Interviewer: The surface this binder covers has an exposed strand, neighbouring helices and a long tail, all on a phosphoenolpyruvate guanylyltransferase from a Chloroflexia bacterium.

The target is: MTRTSVVIPIRGLHGGKSRLSTLLNPSERAMLIASMATGVIDAVKESEVAESILVVSREPDLFHHLGASTRDVTLLLQSDQSIGLNQAIDLGRRAALERDAERMLILSADMPLLTARAVSKFLRQDATTDVVLGTDGAGLGTNALVLQGRTVISRFTFHFGVDSRRLHREEAGRIGASYRERCTREIALDLDTPDDWTMLSEEMRRQLLIPTIAPRQPSIGAARTAPVAVLERA

The starting binder is: MIKKIKFKGENPRKLAKEYIKEIKKKYEVLWEGKMEGREKGLKYIVFQFLVEENGEEYYIYVTVVLTKSQIQ

Computed backbone of the complex, before any changes:
């Protein structure tokens, strides 16, 4: 059983998916983002491939809004001094290495069709390859990335963004890592544009807009005292 | 409301672990979460609990502060 850390960067629930603003209001876009994120997390959990599931975000209260899917998931808080997707994934790499990961899987949170079976197949189909890339529908980006082995995890430079498929292929070559690409429907479809939205079935669109069950907000209670940590000398 | 407790210094993980055992004995825990962060060379691990006590719900955050030498 390969010790696997799954890293899922999630920018936040608000202000996102602006290209869908002609179709969805801000509340619906927040629900969509939450639904897709919980769907990806649940797919990873159900696949049982991960020793650790690491969500990277700048929003410290993100998990209050995602509900039961966040059980046994760790939020890695990206500092207010850190900006950018590649910096978020670098934080995930550091956390994975601290956990002695032998494999790292980076997944976009925007894949509404992702299933546990698709996650499992993606990892098993090319299990001896150092770097496996799942591209998007346009064949230009990276929606999933596997780094196999601690040396590959440590040495790989992340180039998420424009032309990331090509740049990641070149990076694998630069570090001498074996490389494979896959394009599968469940990974290739990342929901971003009106065209992406309309390609989904009506049932899927309806399901994505059902509010995620979030942990309840605390009621007002009495002031609480708690033990202060005791500082003891060694 | 969010109740917060912070453990630092010697053996902060052990102290937090013992405190968390008491939380789980004393309260009905409705949800738990885990957050990690770094600031100024320190690592923070925050264990989050939504608890119910006497019909009231609130959060308890238990923070472990780790120095560089304490990070595993």
């Amino acid at each position: 059983m390969t010790r696997t850390s799954v890293v899922i960067p999630i920018r936040g629930l608000h202000g996102g998916k602006s290209r869908l603003s002609t179709l969805l209001n801000p509340s619906e876009r927040a629900m969509l983002i939450a639904s897709m994120a919980t769907g990806v997390i649940d797919a990873v959990k159900e696949s049982e491939v991960a020793e650790s599931i690491l969500v990277v975000s700048r929003e410290p209260d993100l998990f209050h809004h995602l509900g039961a899917s966040t059980r046994d998931v760790t939020l890695l808080l990206q500092s207010d001094q850190s900006i950018g997707l590649n910096q978020a994934i670098d934080l995930g790499r550091r956390a994975a290495l601290e956990r002695d990961a032998e494999r790292m899987l980076i997944l976009s949170a925007d894949m509404p069709l992702l299933t546990a079976r698709a996650v499992s197949k993606f990892l098993r189909q090319d299990a001896t390859t150092d770097v496996v890339l799942g591209t998007d529908g346009a064949g230009l980006g990276t929606n999933a990335l596997v780094l196999q082995g601690r040396t590959v995890i440590s040495r790989f430079t992340f180039h998420f963004g424009v032309d990331s498929r090509r740049l990641h292929r070149e990076e694998a070559g630069r570090i001498g890592a074996s490389y494979r690409e896959r394009c599968t429907r469940e990974i290739a479809l990342d929901l971003d544009t009106p065209d992406d939205w309309t390609m989904l079935s009506e049932e899927m669109r309806r399901q994505l807009l059902i509010p995620t069950i979030a942990p309840r907000q605390p009621s007002i209670g009495a002031a609480r005292t708690a033990p202060v940590a005791v500082l003891e000398r060694a | 409301m969010i109740k917060k407790i912070k453990f630092k210094g010697e053996n902060p993980r052990k102290l937090a672990k013992e405190y968390i055992k008491e939380i789980k004995k004393k309260y009905e825990v409705l949800w738990e979460g885990k957050m990690e962060g770094r600031e100024k060379g320190l690592k923070y691990i925050v264990f989050q609990f939504l608890v119910e006590e006497n019909g009231e719900e609130y959060y308890i955050y238990v923070t472990v502060v780790l120095t560089k030498s304490q990070i595993q």

Designer: The binder's second strand pairs with target L75 and L77. Every structure and outcome here is computed rather than measured.

Interviewer: Take E10V, W31F, E36D and R38E. Binder E10 grazes the target's tail, W31 rests on target F63 and H64, and E36 and R38 form salt bridges with target R99 and E98. Would this design beat the baseline?

Designer: Probably not; it should fall far short. No reliable pose emerges. Shortening E36 and putting an acid beside target E98 are both plausible causes.

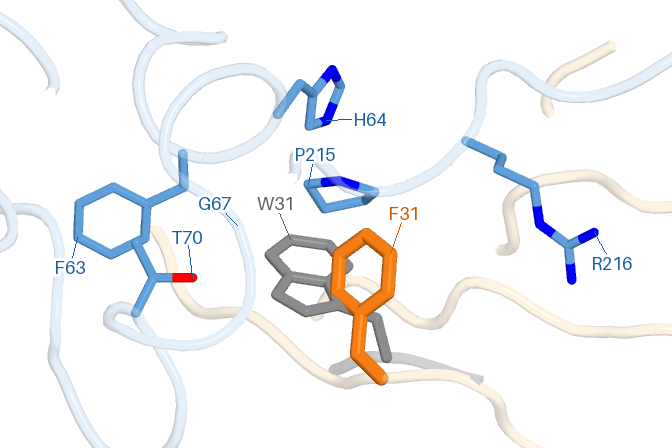
W31F near target F63, H64 and T70, with the old side chain gray, the new one orange and target residues blue. In every panel, a dashed line is a polar contact in that particular model; the description keeps to bonds found in a majority of the models.

Interviewer: With M1N and E57L, how would it fare? M1 leans on target R224, and E57 pairs with target R216.

Designer: Likely worse, with no dependable pose. Leucine cannot keep the salt bridge, though either mutation could be responsible.

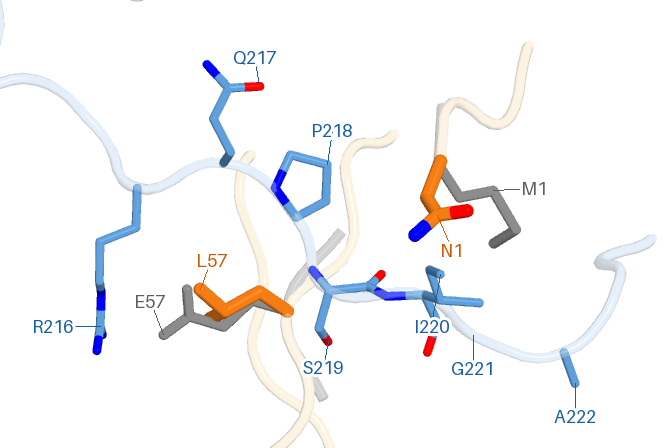
M1N and E57L near target R216 and S219.

Interviewer: What are M1E and E10R likely to do to binding? Both old residues lie against the target's tail.

Designer: Likely diminish it. The pose is uncertain, though losing methionine's packing may matter again.

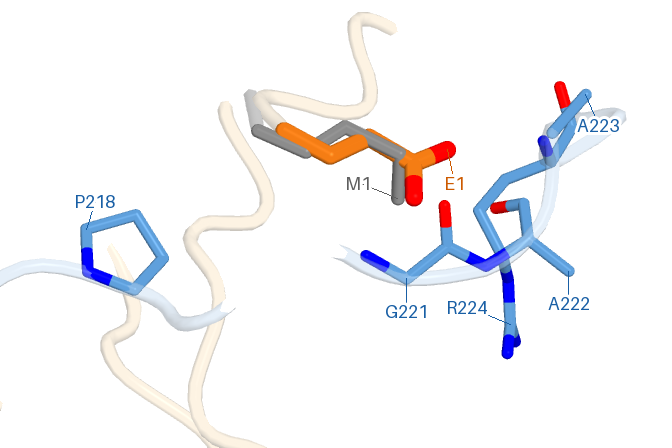
M1E near target R224.

Interviewer: Would R38Y with Q72R beat the baseline? R38 pairs with target E98 but crowds the positive R94, while Q72 brushes target E98.

Designer: Most likely, yes, and both carry forward. The pose shifts, and Y38 packs against target L91, R94 and E98, hydrogen bonding to E98. It plausibly removes repulsion while adding surface, though binder R72 may contribute.

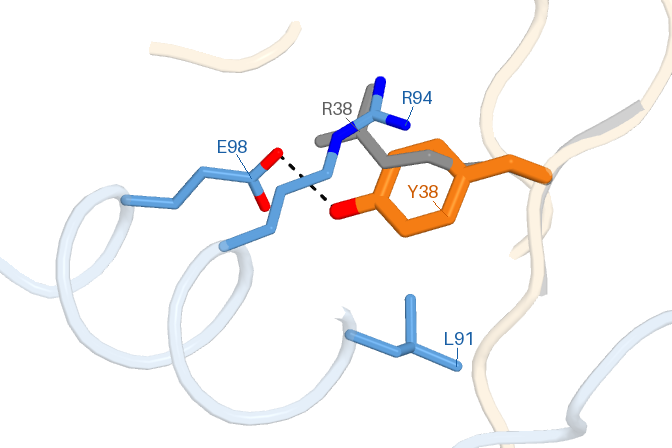
R38Y among target L91, R94 and E98.

Interviewer: How would K3D, E36Q, L50Y and Y59P fare? K3 has no steady partner, E36 pairs with target R99, and L50 and Y59 touch target R216.

Designer: Likely far worse, without a credible pose. Glutamine lacks the charge, and proline could disrupt a binder strand.

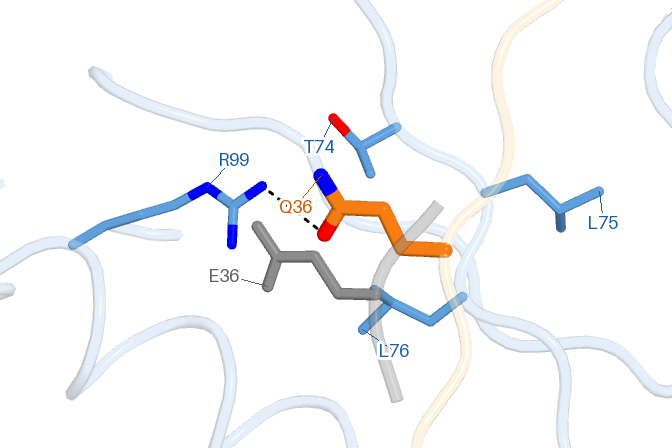
E36Q near target T74, L76 and R99.

Interviewer: And E36Q with Q48N, L50N and E53R? Besides those E36 and L50 contacts, Q48 skims target P60 and H64, and E53 has no stable contact.

Designer: Predicted binding drops sharply, and the placement is unreliable. The lost salt bridge is again a suspect among several.

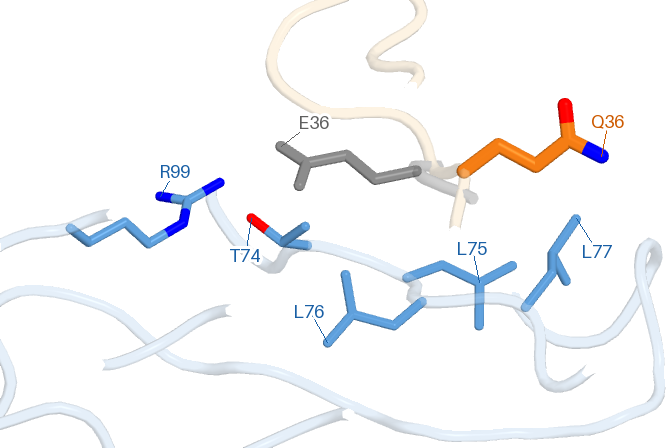
E36Q beside target L75, L77 and R99.

Interviewer: Would L15K and G37R beat the baseline? L15 has no lasting target contact, and G37 only brushes target L77.

Designer: Most likely, yes, so both stay. R37 packs on target L77, while K15 grazes target A234. Arginine's long stem may supply packing that glycine cannot, although binder L50 and Y59 stop packing on target R216.

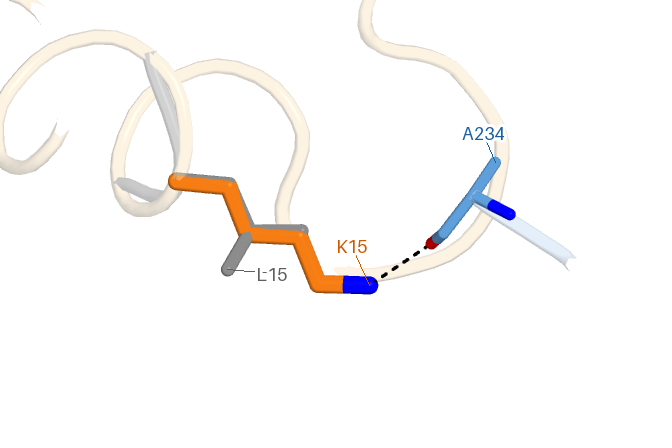
L15K near target A234.

Interviewer: How would K6R and E36R fare? K6 skims target L231, and E36 lies over target T74 and L76, paired with R99.

Designer: Likely far worse, with no trustworthy pose. The reversal would put a positive charge against target R99.

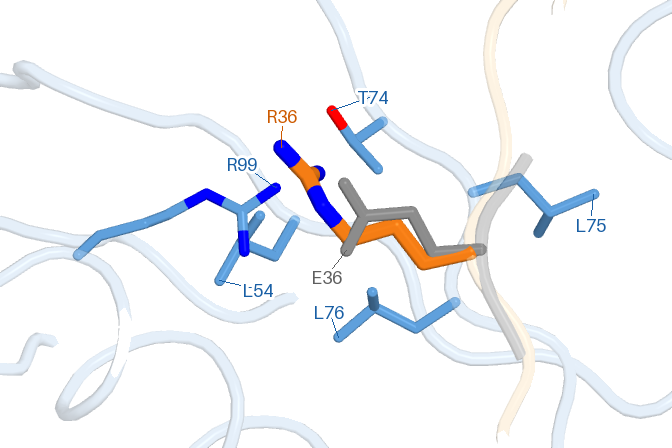
E36R near target T74, L76 and R99.

Interviewer: What might K3Y and K15W do? The lysines lightly touch target A226 and A234, respectively.

Designer: Likely diminish binding. Y3 packs on target A226, and W15 finds no steady partner. These contacts don't explain the decline.

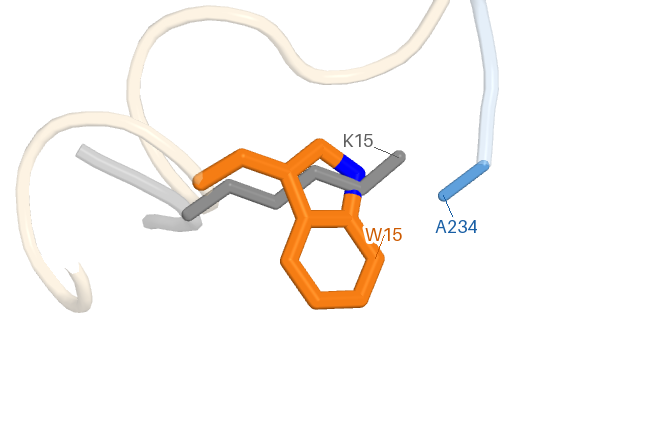
K15W near target A234.

Interviewer: Would K6M, K34P, Y38D and R72K beat the baseline? K6 grazes the target's tail, K34 bonds backbone to backbone with target L75, Y38 covers target L91, R94 and E98, and R72 is free.

Designer: Probably not; it should fall far short. No convincing pose appears. Proline lacks the backbone hydrogen used in strand pairing, and aspartate trades the ring for a charge near target E98.

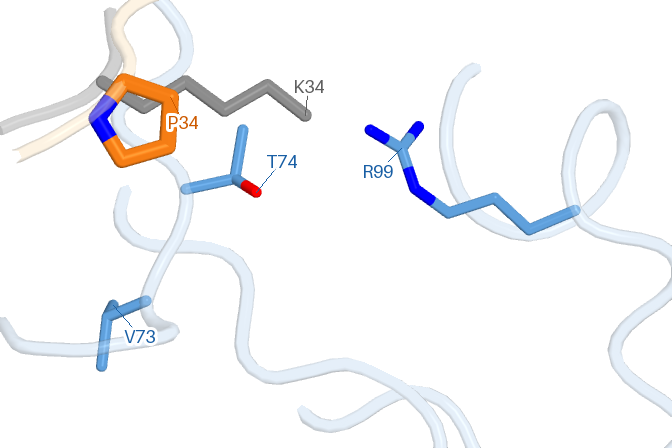
K34P near target V73, T74 and R99.

Interviewer: How about E36N and E57I? The glutamates contact target R99 and R216, respectively.

Designer: Likely far worse, with the pose unresolved. Each removes an acid beside a target arginine, so their effects can't be separated.

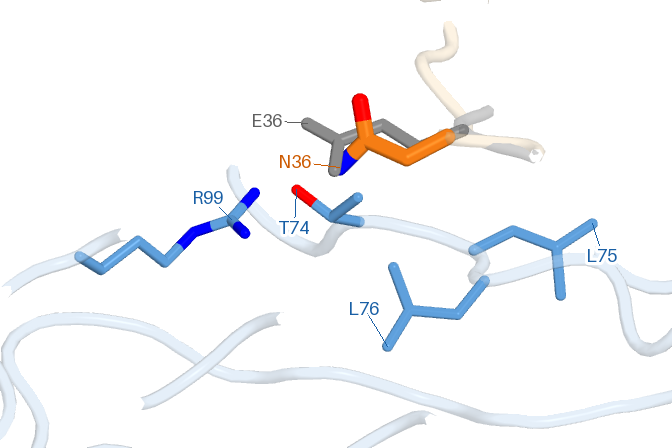
E36N near target T74, L76 and R99.

Interviewer: What should Y38R and E57K do? Y38 hydrogen bonds to target E98, and E57 rests on target R216.

Designer: Likely diminish binding. R38 regains its salt bridge but also its closeness to target R94, and K57 loses steady contact. Both probably face repulsion from arginines.

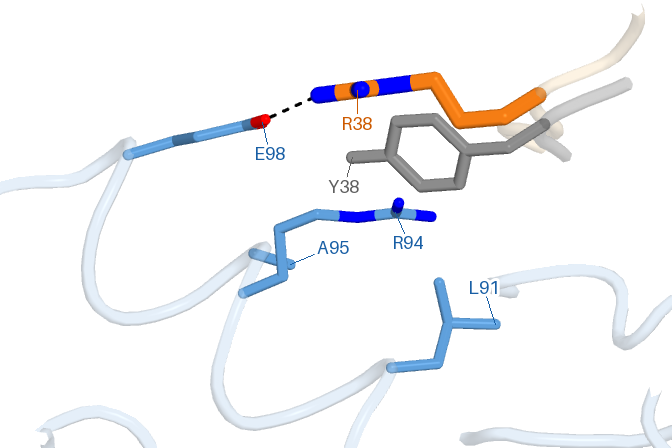
Y38R among target L91, R94 and E98.

Interviewer: Would R37K and L50M beat the baseline? R37 packs on target L77, and L50 brushes target P215 and R216.

Designer: Probably not; they'd be even, so the baseline stands. K37 keeps that packing, and M50 settles on target R216. Either long stem seems adequate at 37.

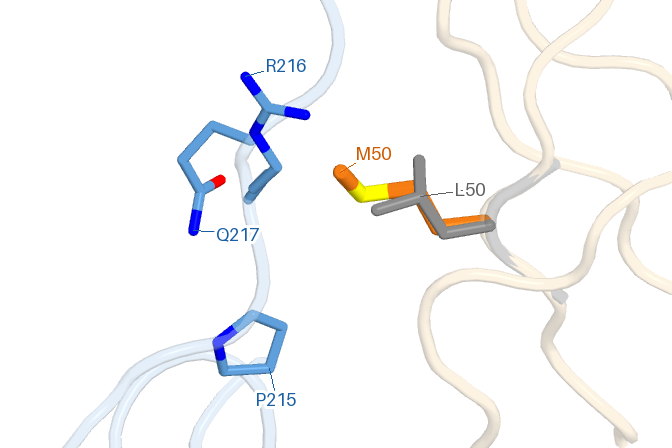
L50M near target P215 and R216.

Interviewer: How would I2L, F7R, E36D and Y61F fare? I2 and Y61 graze target A226 and H64, F7 packs on target L231, and E36 holds its salt bridge.

Designer: Likely far worse, with no secure pose. Aspartate keeps the charge but may lack the reach, and losing the ring at 7 could also hurt.

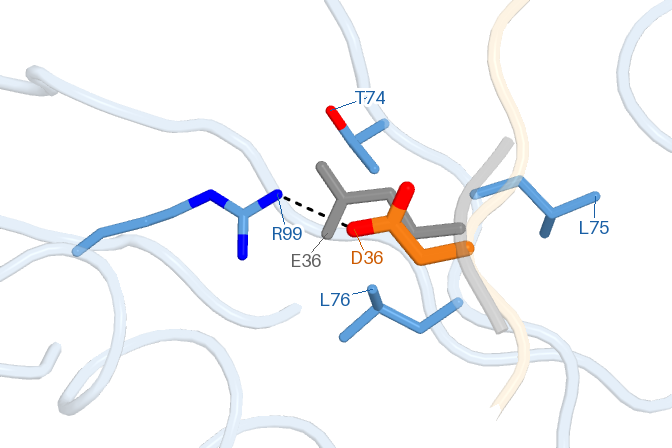
E36D near target T74, L76 and R99.

Interviewer: What are F7H and I71E likely to do? F7 rests on target L231, and I71 on target E98.

Designer: Likely diminish binding. The pose shifts, and H7 merely brushes target R233. Binder E71 pairs with target R94 but sits near E98, so repulsion and lost packing may outweigh the gain.

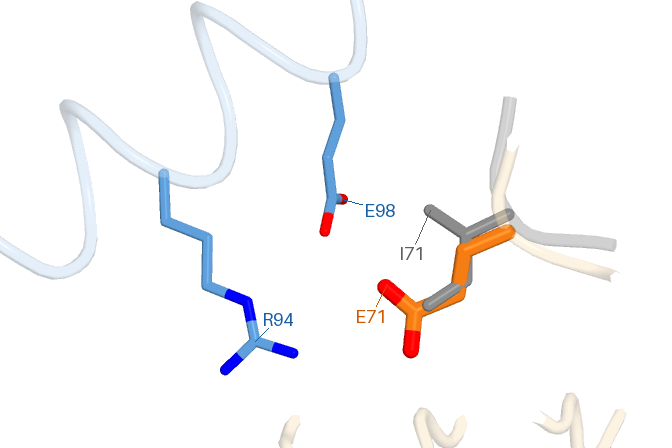
I71E near target R94 and E98.

Interviewer: Would I2E, K4E, G33A and Y58F beat the baseline? I2 grazes target A226, K4 contacts target V228 and the A229 backbone, and the others have no steady partner.

Designer: Most likely, yes, and all are kept. E2 hydrogen bonds to target S219, and A33 packs on target F63. These gains may outweigh looser tail contacts at binder E4 and F7, while F58 stays off the interface.

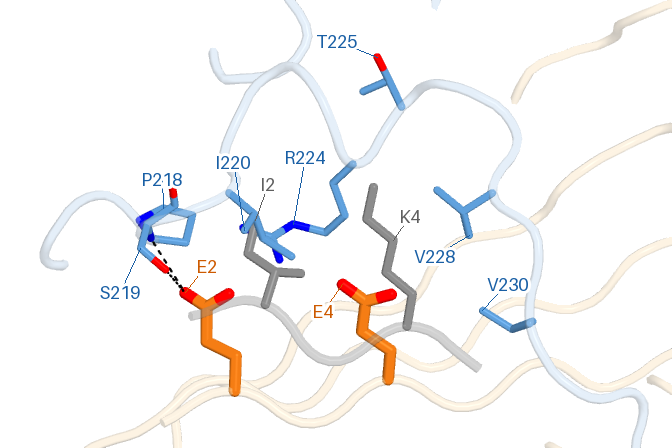
K4E and I2E near target S219, V228 and V230.

Interviewer: How would E4R, I5V, K8R and K34M fare? E4 skims target V228 and V230, I5 packs on target R233, K8 brushes it, and K34 pairs with target L75.

Designer: Likely far worse. The pose shifts, and R4 bonds to the backbone of target A222, while V5 and R8 lose contact. M34 keeps the strand pairing, so a weaker hold on the tail may be the cause.

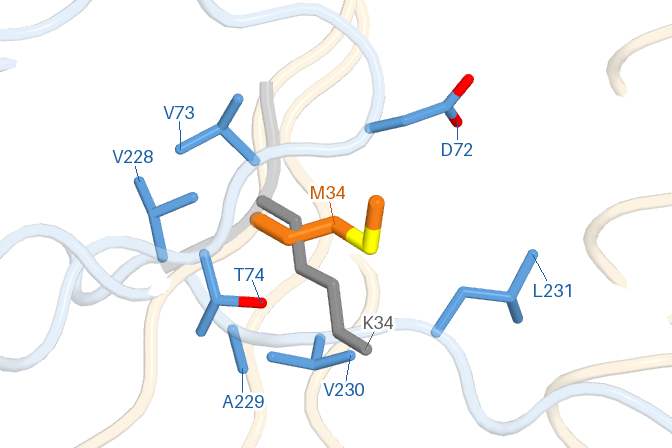
K34M near target V73 and T74.

Interviewer: Which design is best overall?

Designer: The one carrying I2E, K4E, L15K, G33A, G37R, R38Y, Y58F and Q72R. It is predicted to bind far better than the start, with a confidently modelled interface.

Its sequence is: MEKEIKFKGENPRKKAKEYIKEIKKKYEVLWEAKMERYEKGLKYIVFQFLVEENGEEFYIYVTVVLTKSQIR

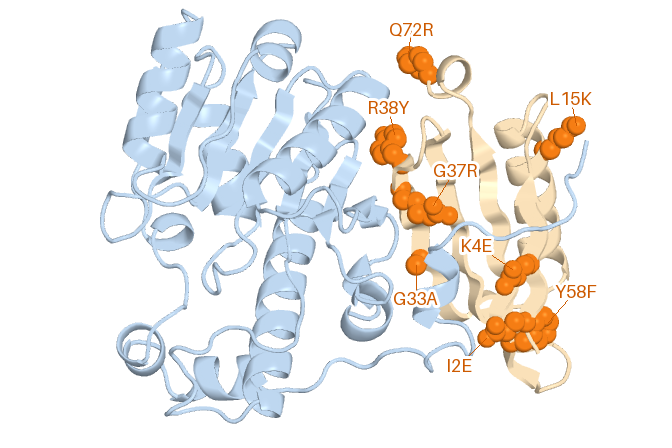
The final complex, target pale blue and binder pale orange, with side chains that differ from the start as orange spheres.

Interviewer: What does this target want from a binder?

Designer: The predictions favor a strand whose backbone at 34 and 36 pairs with target L75 and L77. They favor glutamate at 36 facing target R99, a long side chain at 37 over target L77, and tyrosine at 38 against target L91, R94 and E98. Binder W31 and A33 cover target F63, while E2, E57 and the hydrophobic I5 and F7 hold the tail.

They disfavor replacing E36 or E57, charges at 38, an acid at 71 and prolines in the strands. Mutations always came in groups, so each preference remains an inference.